Interviewer: The target is a bacterial thioredoxin family protein.

Target sequence: MKITILGPGCARCHETHDLVLEVLAENAIEADVEFVTDRGEIDRAGITATPAVIVDERLMVLGRVPRRGEVEGWLVPGKEIDRWWTRKR

Starting binder: SSAAKEFIRIMKGFKKEDRRRIFREIFEILKEKIKEHPPELQELYSRFLRKLERKFEEGRLNPAFVAVLARQVLGKEEFRRVLEELRRLQ

Modelled complex:
Amino acid sequence: MKITILGPGCARCHETHDLVLEVLAENAIEADVEFVTDRGEIDRAGITATPAVIVDERLMVLGRVPRRGEVEGWLVPGKEIDRWWTRKR
Amino acid sequence: SSAAKEFIRIMKGFKKEDRRRIFREIFEILKEKIKEHPPELQELYSRFLRKLERKFEEGRLNPAFVAVLARQVLGKEEFRRVLEELRRLQ
């Protein structure tokens, strides 16, 4: 699993990175995490707002810090849809 | 199993005092290795490490968080070498 977090080194981008690492740790998930701060690389990726998170080449969030439940849905097997009526089935 | 899961299993197998001593040694290794990263990543990793150190001092550190940070800071090969050394101490 490859996770790319894109954005300048701002507080929201750091918060997003920390949240991703916390979810990986809590669930014992091994992943390659990359933090891209270079404007040229961000632009070439087609990213128009930051923070952005890409998981295995799929854009998951753009221009905001994701909620923990969203990140769990992206990274934790069996939580791909984190809704109140399907949670923890 | 993954290297992170193996780290967690090994650390939980040590006596409490040995586990705490080993965590302190790992924190020092990480502090030195962080200096080799680009400045943007140094700040990120240092902030996260300080959170772990606070949890450690409070007796609330989950080894899984150390495993995740250590893998990012050291890389896969050096993290694996740390695991091999820890296995030898068991």

All structures and binding effects here are predicted by computation, not measured.

The first candidate carries p.Ala3Gln and p.Arg71Phe in the binder. How does it fare?

Designer: It scores below the starting design, which remains the incumbent. Binder Arg71, in helix 4, forms salt bridges with target Glu30 and Asp32, whereas phenylalanine only grazes Glu30. Position 3, in helix 1, hardly reaches Glu30 either way. Lost charge pairing is the likely cost, though neither mutation is isolated.

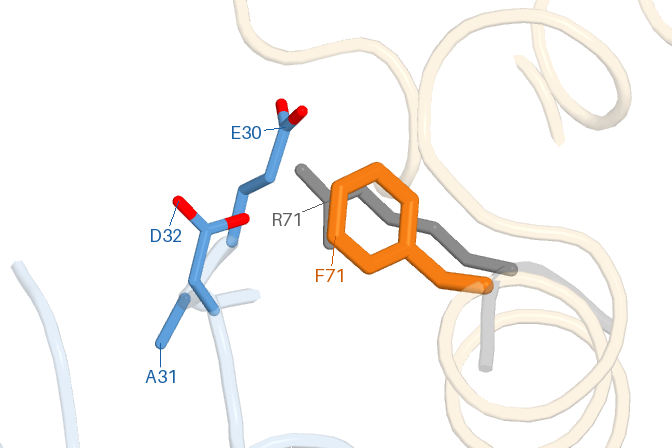
Binder p.Arg71Phe beside target Glu30 and Asp32, with the old side chain gray, the new one orange and target residues blue. The close-ups each come from a single predicted structure, whose polar contacts are dashed; only those that persist from model to model count as bonds in the text.

Interviewer: What about p.Leu41Asn, in helix 3?

Designer: The modelled interaction gets stronger, and this becomes the incumbent. Leucine rests against target Phe35, while asparagine's amide hydrogen-bonds to that residue's backbone, suggesting that a polar partner suits this strand. Binder Gln72 also trades its hydrogen bond with the target's Val33 backbone for one with His17.

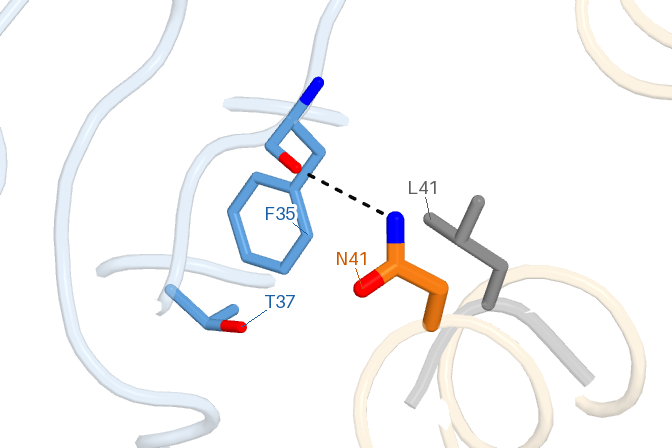
Binder p.Leu41Asn with target Phe35 and Thr37.

Interviewer: And p.Lys5Gln together with p.Phe65Tyr?

Designer: That candidate scores far below the incumbent and is dropped. Binder position 5, in helix 1, still lies against target Ala28. In helix 4, tyrosine keeps the ring's contacts with target Glu22 and Ala25, and hydrogen-bonds to Glu26 where phenylalanine simply touched it. These contacts don't explain so large a fall.

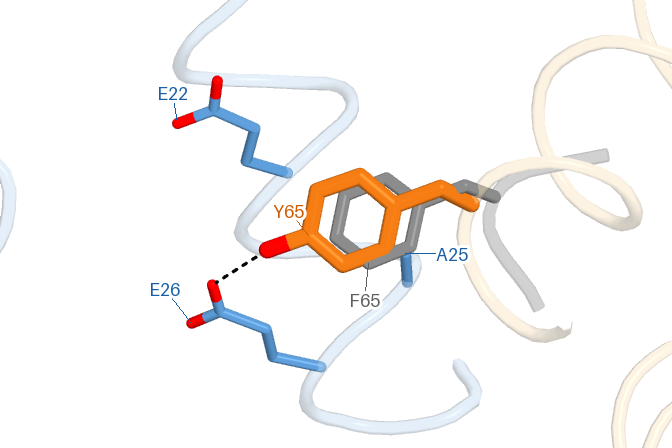
Binder p.Phe65Tyr with target Glu22, Ala25 and Glu26.

Interviewer: What does p.Asn41Gln do?

Designer: It is predicted to weaken binding, so Asn41 stays. Glutamine still bonds to the backbone of target Phe35, but binder Gln72 loses its hold on target His17. Perhaps the longer side chain shifts how the helices sit.

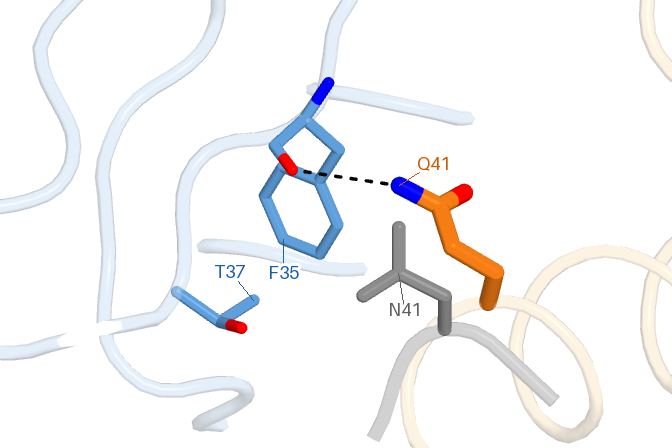
Binder p.Asn41Gln with target Phe35 and Thr37.

Interviewer: How about p.Leu44Phe with p.Phe48Val, both in helix 3?

Designer: The modelled interaction gets much weaker, and neither is kept. Binder Leu44 nestles among target His14, His17 and Phe35; phenylalanine reaches Gly9 and Cys13 as well. Valine at 48 keeps target Leu21 but gives up Asp18. Hydrogen bonds from binder Asn41 to target Phe35 and binder Gln72 to target His17 also vanish. Crowding at 44, lost bulk at 48, or both could be responsible.

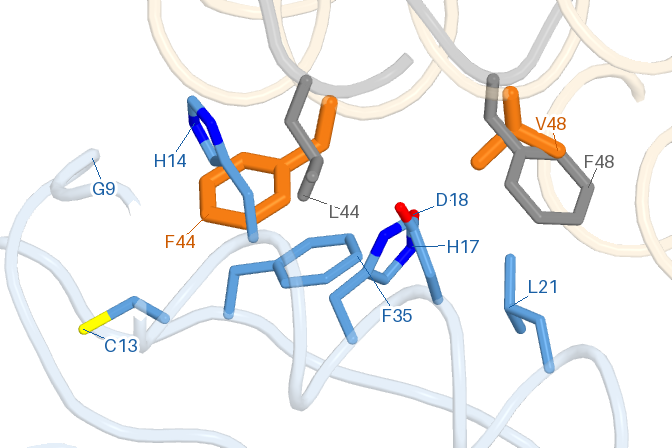
Binder p.Leu44Phe and p.Phe48Val with target residues including His14, His17, Asp18, Leu21 and Phe35.

Interviewer: In the same helix, what comes of p.Glu43Val with p.Phe56Asn?

Designer: The pair is predicted to strengthen binding, and both join the incumbent. Position 43 only brushes target His14 before and after, and position 56 has no lasting target contact. Binder Arg71 gains packing against target Glu30, but the contacts offer little explanation, and neither mutation can take the credit alone.

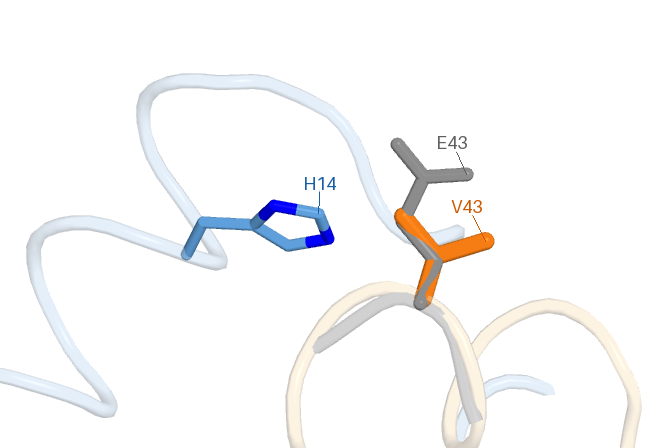
Binder p.Glu43Val with target His14.

Interviewer: What happens with p.Val68Leu, in helix 4?

Designer: It scores about level with the incumbent, so valine stays. Valine covers target Leu21, Leu24 and Ala25; leucine keeps only the latter two, and binder Arg71 loses its packing against target Glu30. This hydrophobic patch seems to tolerate extra bulk without rewarding it.

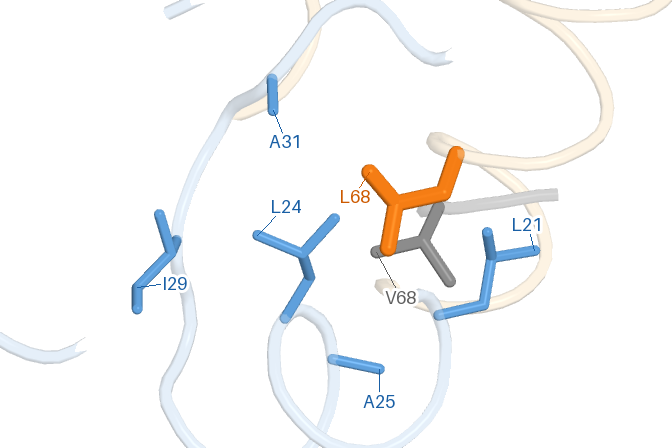
Binder p.Val68Leu with target residues including Leu21, Leu24 and Ala25.

Interviewer: And p.Leu44Phe by itself?

Designer: It scores far below the incumbent and is discarded. The ring adds target Cys13 to leucine's contacts, but binder Asn41 loses its hydrogen bonds to target Thr37 and the Phe35 backbone, and binder Glu40 leaves target Pro8. New contacts, such as binder Tyr45 against target Phe35, don't compensate. The ring is harmful even with Phe48 intact, probably because it displaces its neighbours.

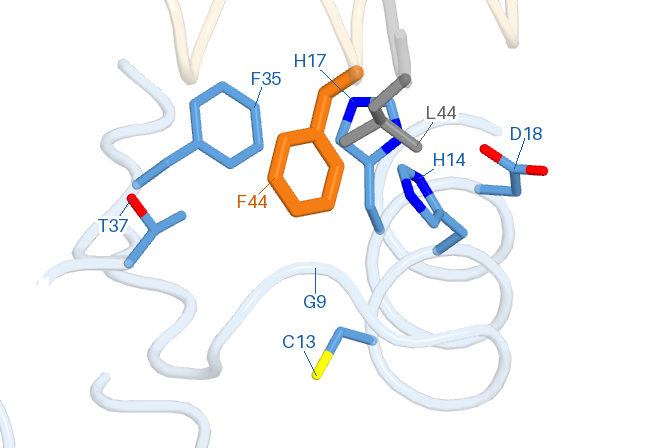
Binder p.Leu44Phe with target residues including Cys13, His14, His17, Phe35 and Thr37.

Interviewer: How does p.Asn62Lys compare?

Designer: Predicted binding is essentially unchanged, and Asn62 remains. Neither side chain at this binder loop position steadily engages the target, so the new charge apparently finds no partner. Binder Arg71 loses its packing against target Glu30 at no evident cost.

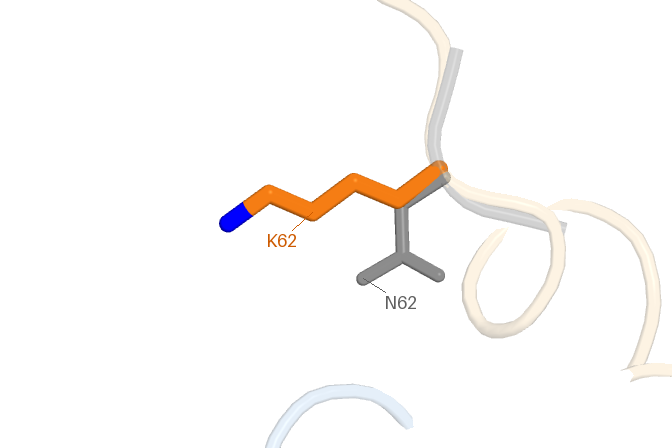
Binder p.Asn62Lys, with no target residue near enough to draw.

Interviewer: What about p.Ala4Val, in helix 1?

Designer: The modelled interaction gets much stronger, making this the incumbent. Alanine scarcely reaches target Glu30, while valine settles against both Ala28 and Glu30. Binder Ile8 now meets Ala28 too, although binder Glu40 loses contact with target Pro8. The branched side chain plausibly fills a gap between helix 1 and this target loop.

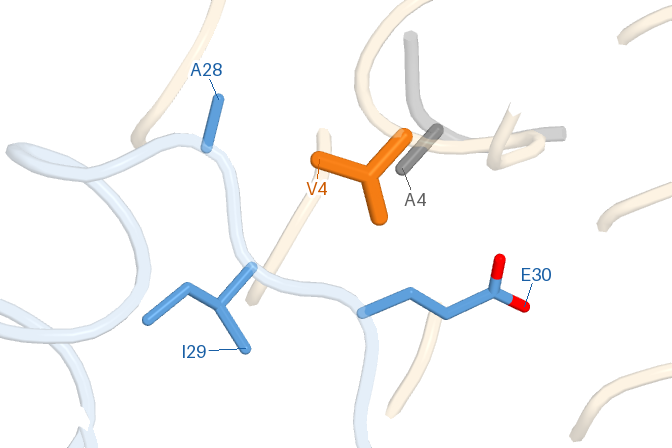
Binder p.Ala4Val with target Ala28, Ile29 and Glu30.

Interviewer: And p.Leu44Glu combined with p.Phe65Lys?

Designer: They are predicted to weaken binding, so the incumbent stands. Glutamate keeps leucine's neighbours and adds hydrogen bonds to target His14 and His17, but brings a negative charge close to Asp18. Lysine at 65 merely skims target Ala25, where phenylalanine lay across Glu22 and Ala25. Repulsion, lost packing or both may outweigh the new bonds.

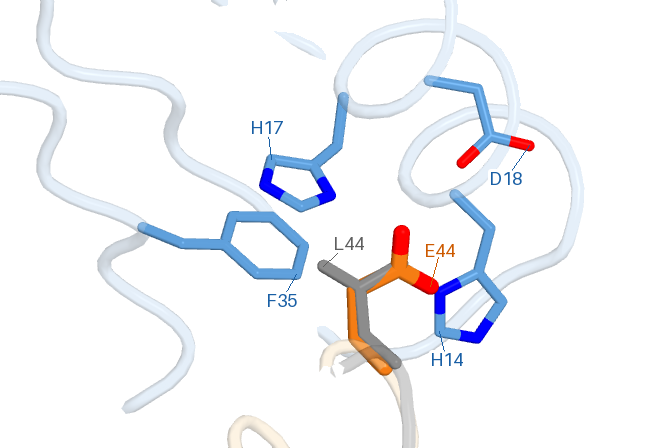
Binder p.Leu44Glu with target His14, His17, Asp18 and Phe35.

Interviewer: What is the effect of p.Arg47Lys, in helix 3?

Designer: The candidate scores about the same, and arginine is retained. Arginine hydrogen-bonds to target His14, which the shorter lysine hardly contacts, so that bond appears to contribute little.

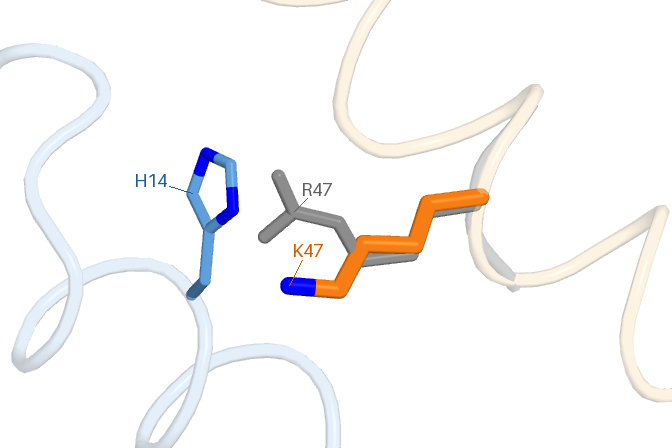
Binder p.Arg47Lys with target His14.

Interviewer: And of p.Ala3Leu?

Designer: The modelled interaction holds steady, and Ala3 stays. In the incumbent, this position hydrogen-bonds to target Glu30 through its own backbone. Leucine preserves that bond and adds packing against Glu30, with no apparent benefit.

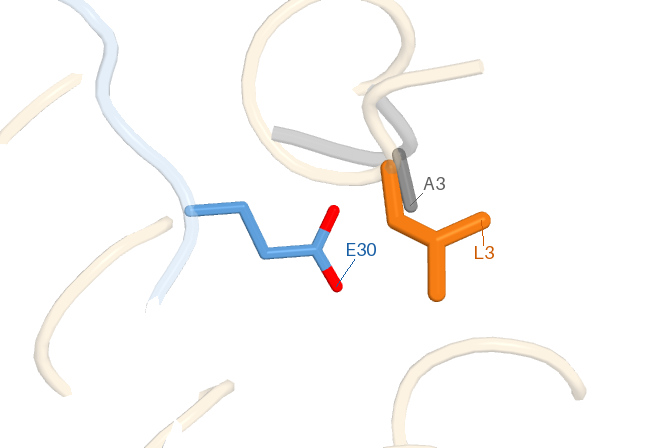
Binder p.Ala3Leu with target Glu30.

Interviewer: Further along helix 1, how does p.Ile8Val fare?

Designer: It roughly ties with the incumbent and isn't adopted. The shorter side chain loses target Ala28, while binder Val4 picks up target Ile29 and binder Arg80 forms a salt bridge with target Glu30. Either these gains offset the loss, or the Ile8 contact matters little.

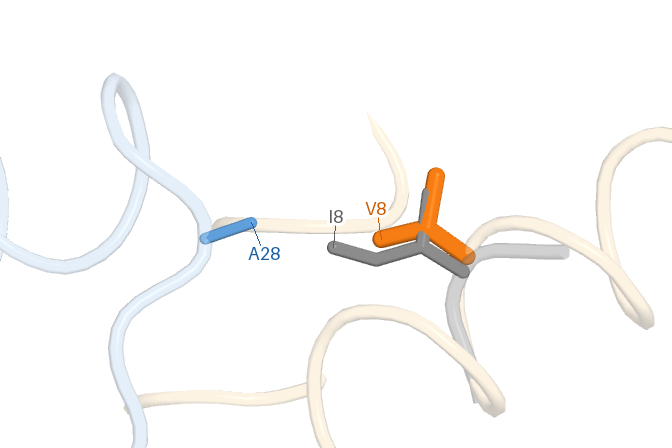
Binder p.Ile8Val with target Ala28.

Interviewer: What does p.Phe65Tyr do alone?

Designer: Predicted binding stays about the same, so Phe65 remains. Both rings lie on target Glu22 and Ala25, and tyrosine's hydrogen bond to Glu26 may only replace bonds to water. This points to p.Lys5Gln, or the combination, as the cause of the earlier large drop, although the incumbent has changed since then.

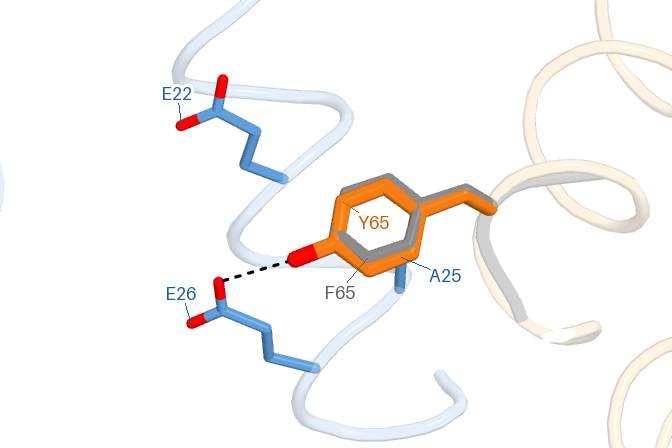
Binder p.Phe65Tyr beside target Glu22, Ala25 and Glu26.

Interviewer: How about p.Val4Phe with p.Leu69Lys?

Designer: The pair is predicted to weaken binding greatly and is dropped. Phenylalanine keeps target Glu30 but moves from Ala28 to Ile29, and binder Lys5 and Ile8 lose Ala28 too. In helix 4, Leu69 grazes target Leu21; lysine grazes both Leu21 and His17, while binder Gln72 loses its packing against that histidine. The ring may lift helix 1 away, or the charge may be poorly accommodated, but the effects can't be separated.

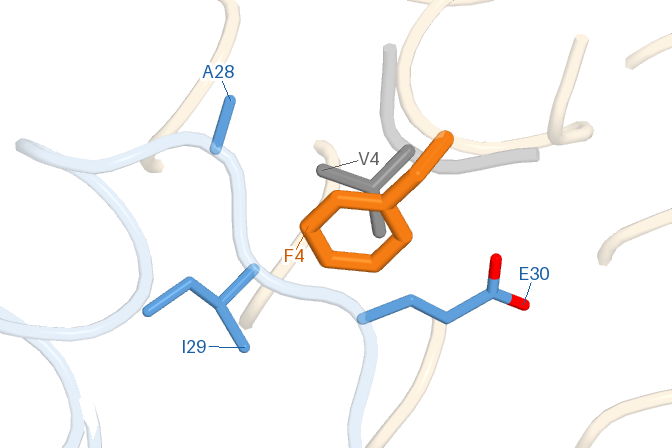
Binder p.Val4Phe with target Ala28, Ile29 and Glu30.

Interviewer: Which design is best overall?

Designer: The one carrying p.Ala4Val, p.Leu41Asn, p.Glu43Val and p.Phe56Asn. It scores far above the start, and its interface is predicted with confidence.

Final binder: SSAVKEFIRIMKGFKKEDRRRIFREIFEILKEKIKEHPPENQVLYSRFLRKLERKNEEGRLNPAFVAVLARQVLGKEEFRRVLEELRRLQ

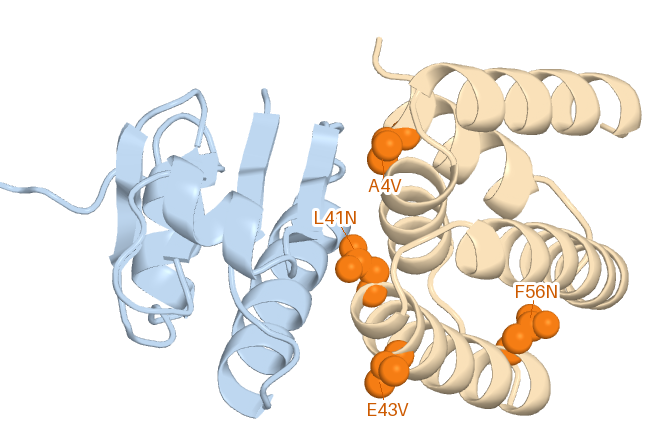
The whole final complex, with the target pale blue, the binder pale orange and side chains that differ from the start as orange spheres.

Interviewer: So what does this target want from a binder?

Designer: The predictions favor closely fitted side chains. Compact, hydrophobic Val4 suits the target loop at Ala28 and Glu30. Asn41 offers a short amide to target Thr37 and the Phe35 backbone, doing better than leucine or glutamine. Leu44 fits among target His14, His17 and Phe35.

In the modelled complex, the binder's nonpolar Phe48, Ala64, Phe65 and Val68 cover the target helix around Leu21 and Ala25. Binder Lys51 pairs with target Asp18, binder Arg71 with target Glu30 and Asp32, and binder Gln72 hydrogen-bonds to target His17. Val43 and Asn56 are favored as a pair, for unclear reasons.

The predictions argue most clearly against phenylalanine at 44 and a longer amide at 41. Paired mutations suggest, less certainly, avoiding a large ring at 4, glutamine at 5, a small residue at 48, glutamate at 44, lysine at 65 or 69, and loss of the positive charge at 71. An added contact seems worthwhile only if the surrounding interface still fits.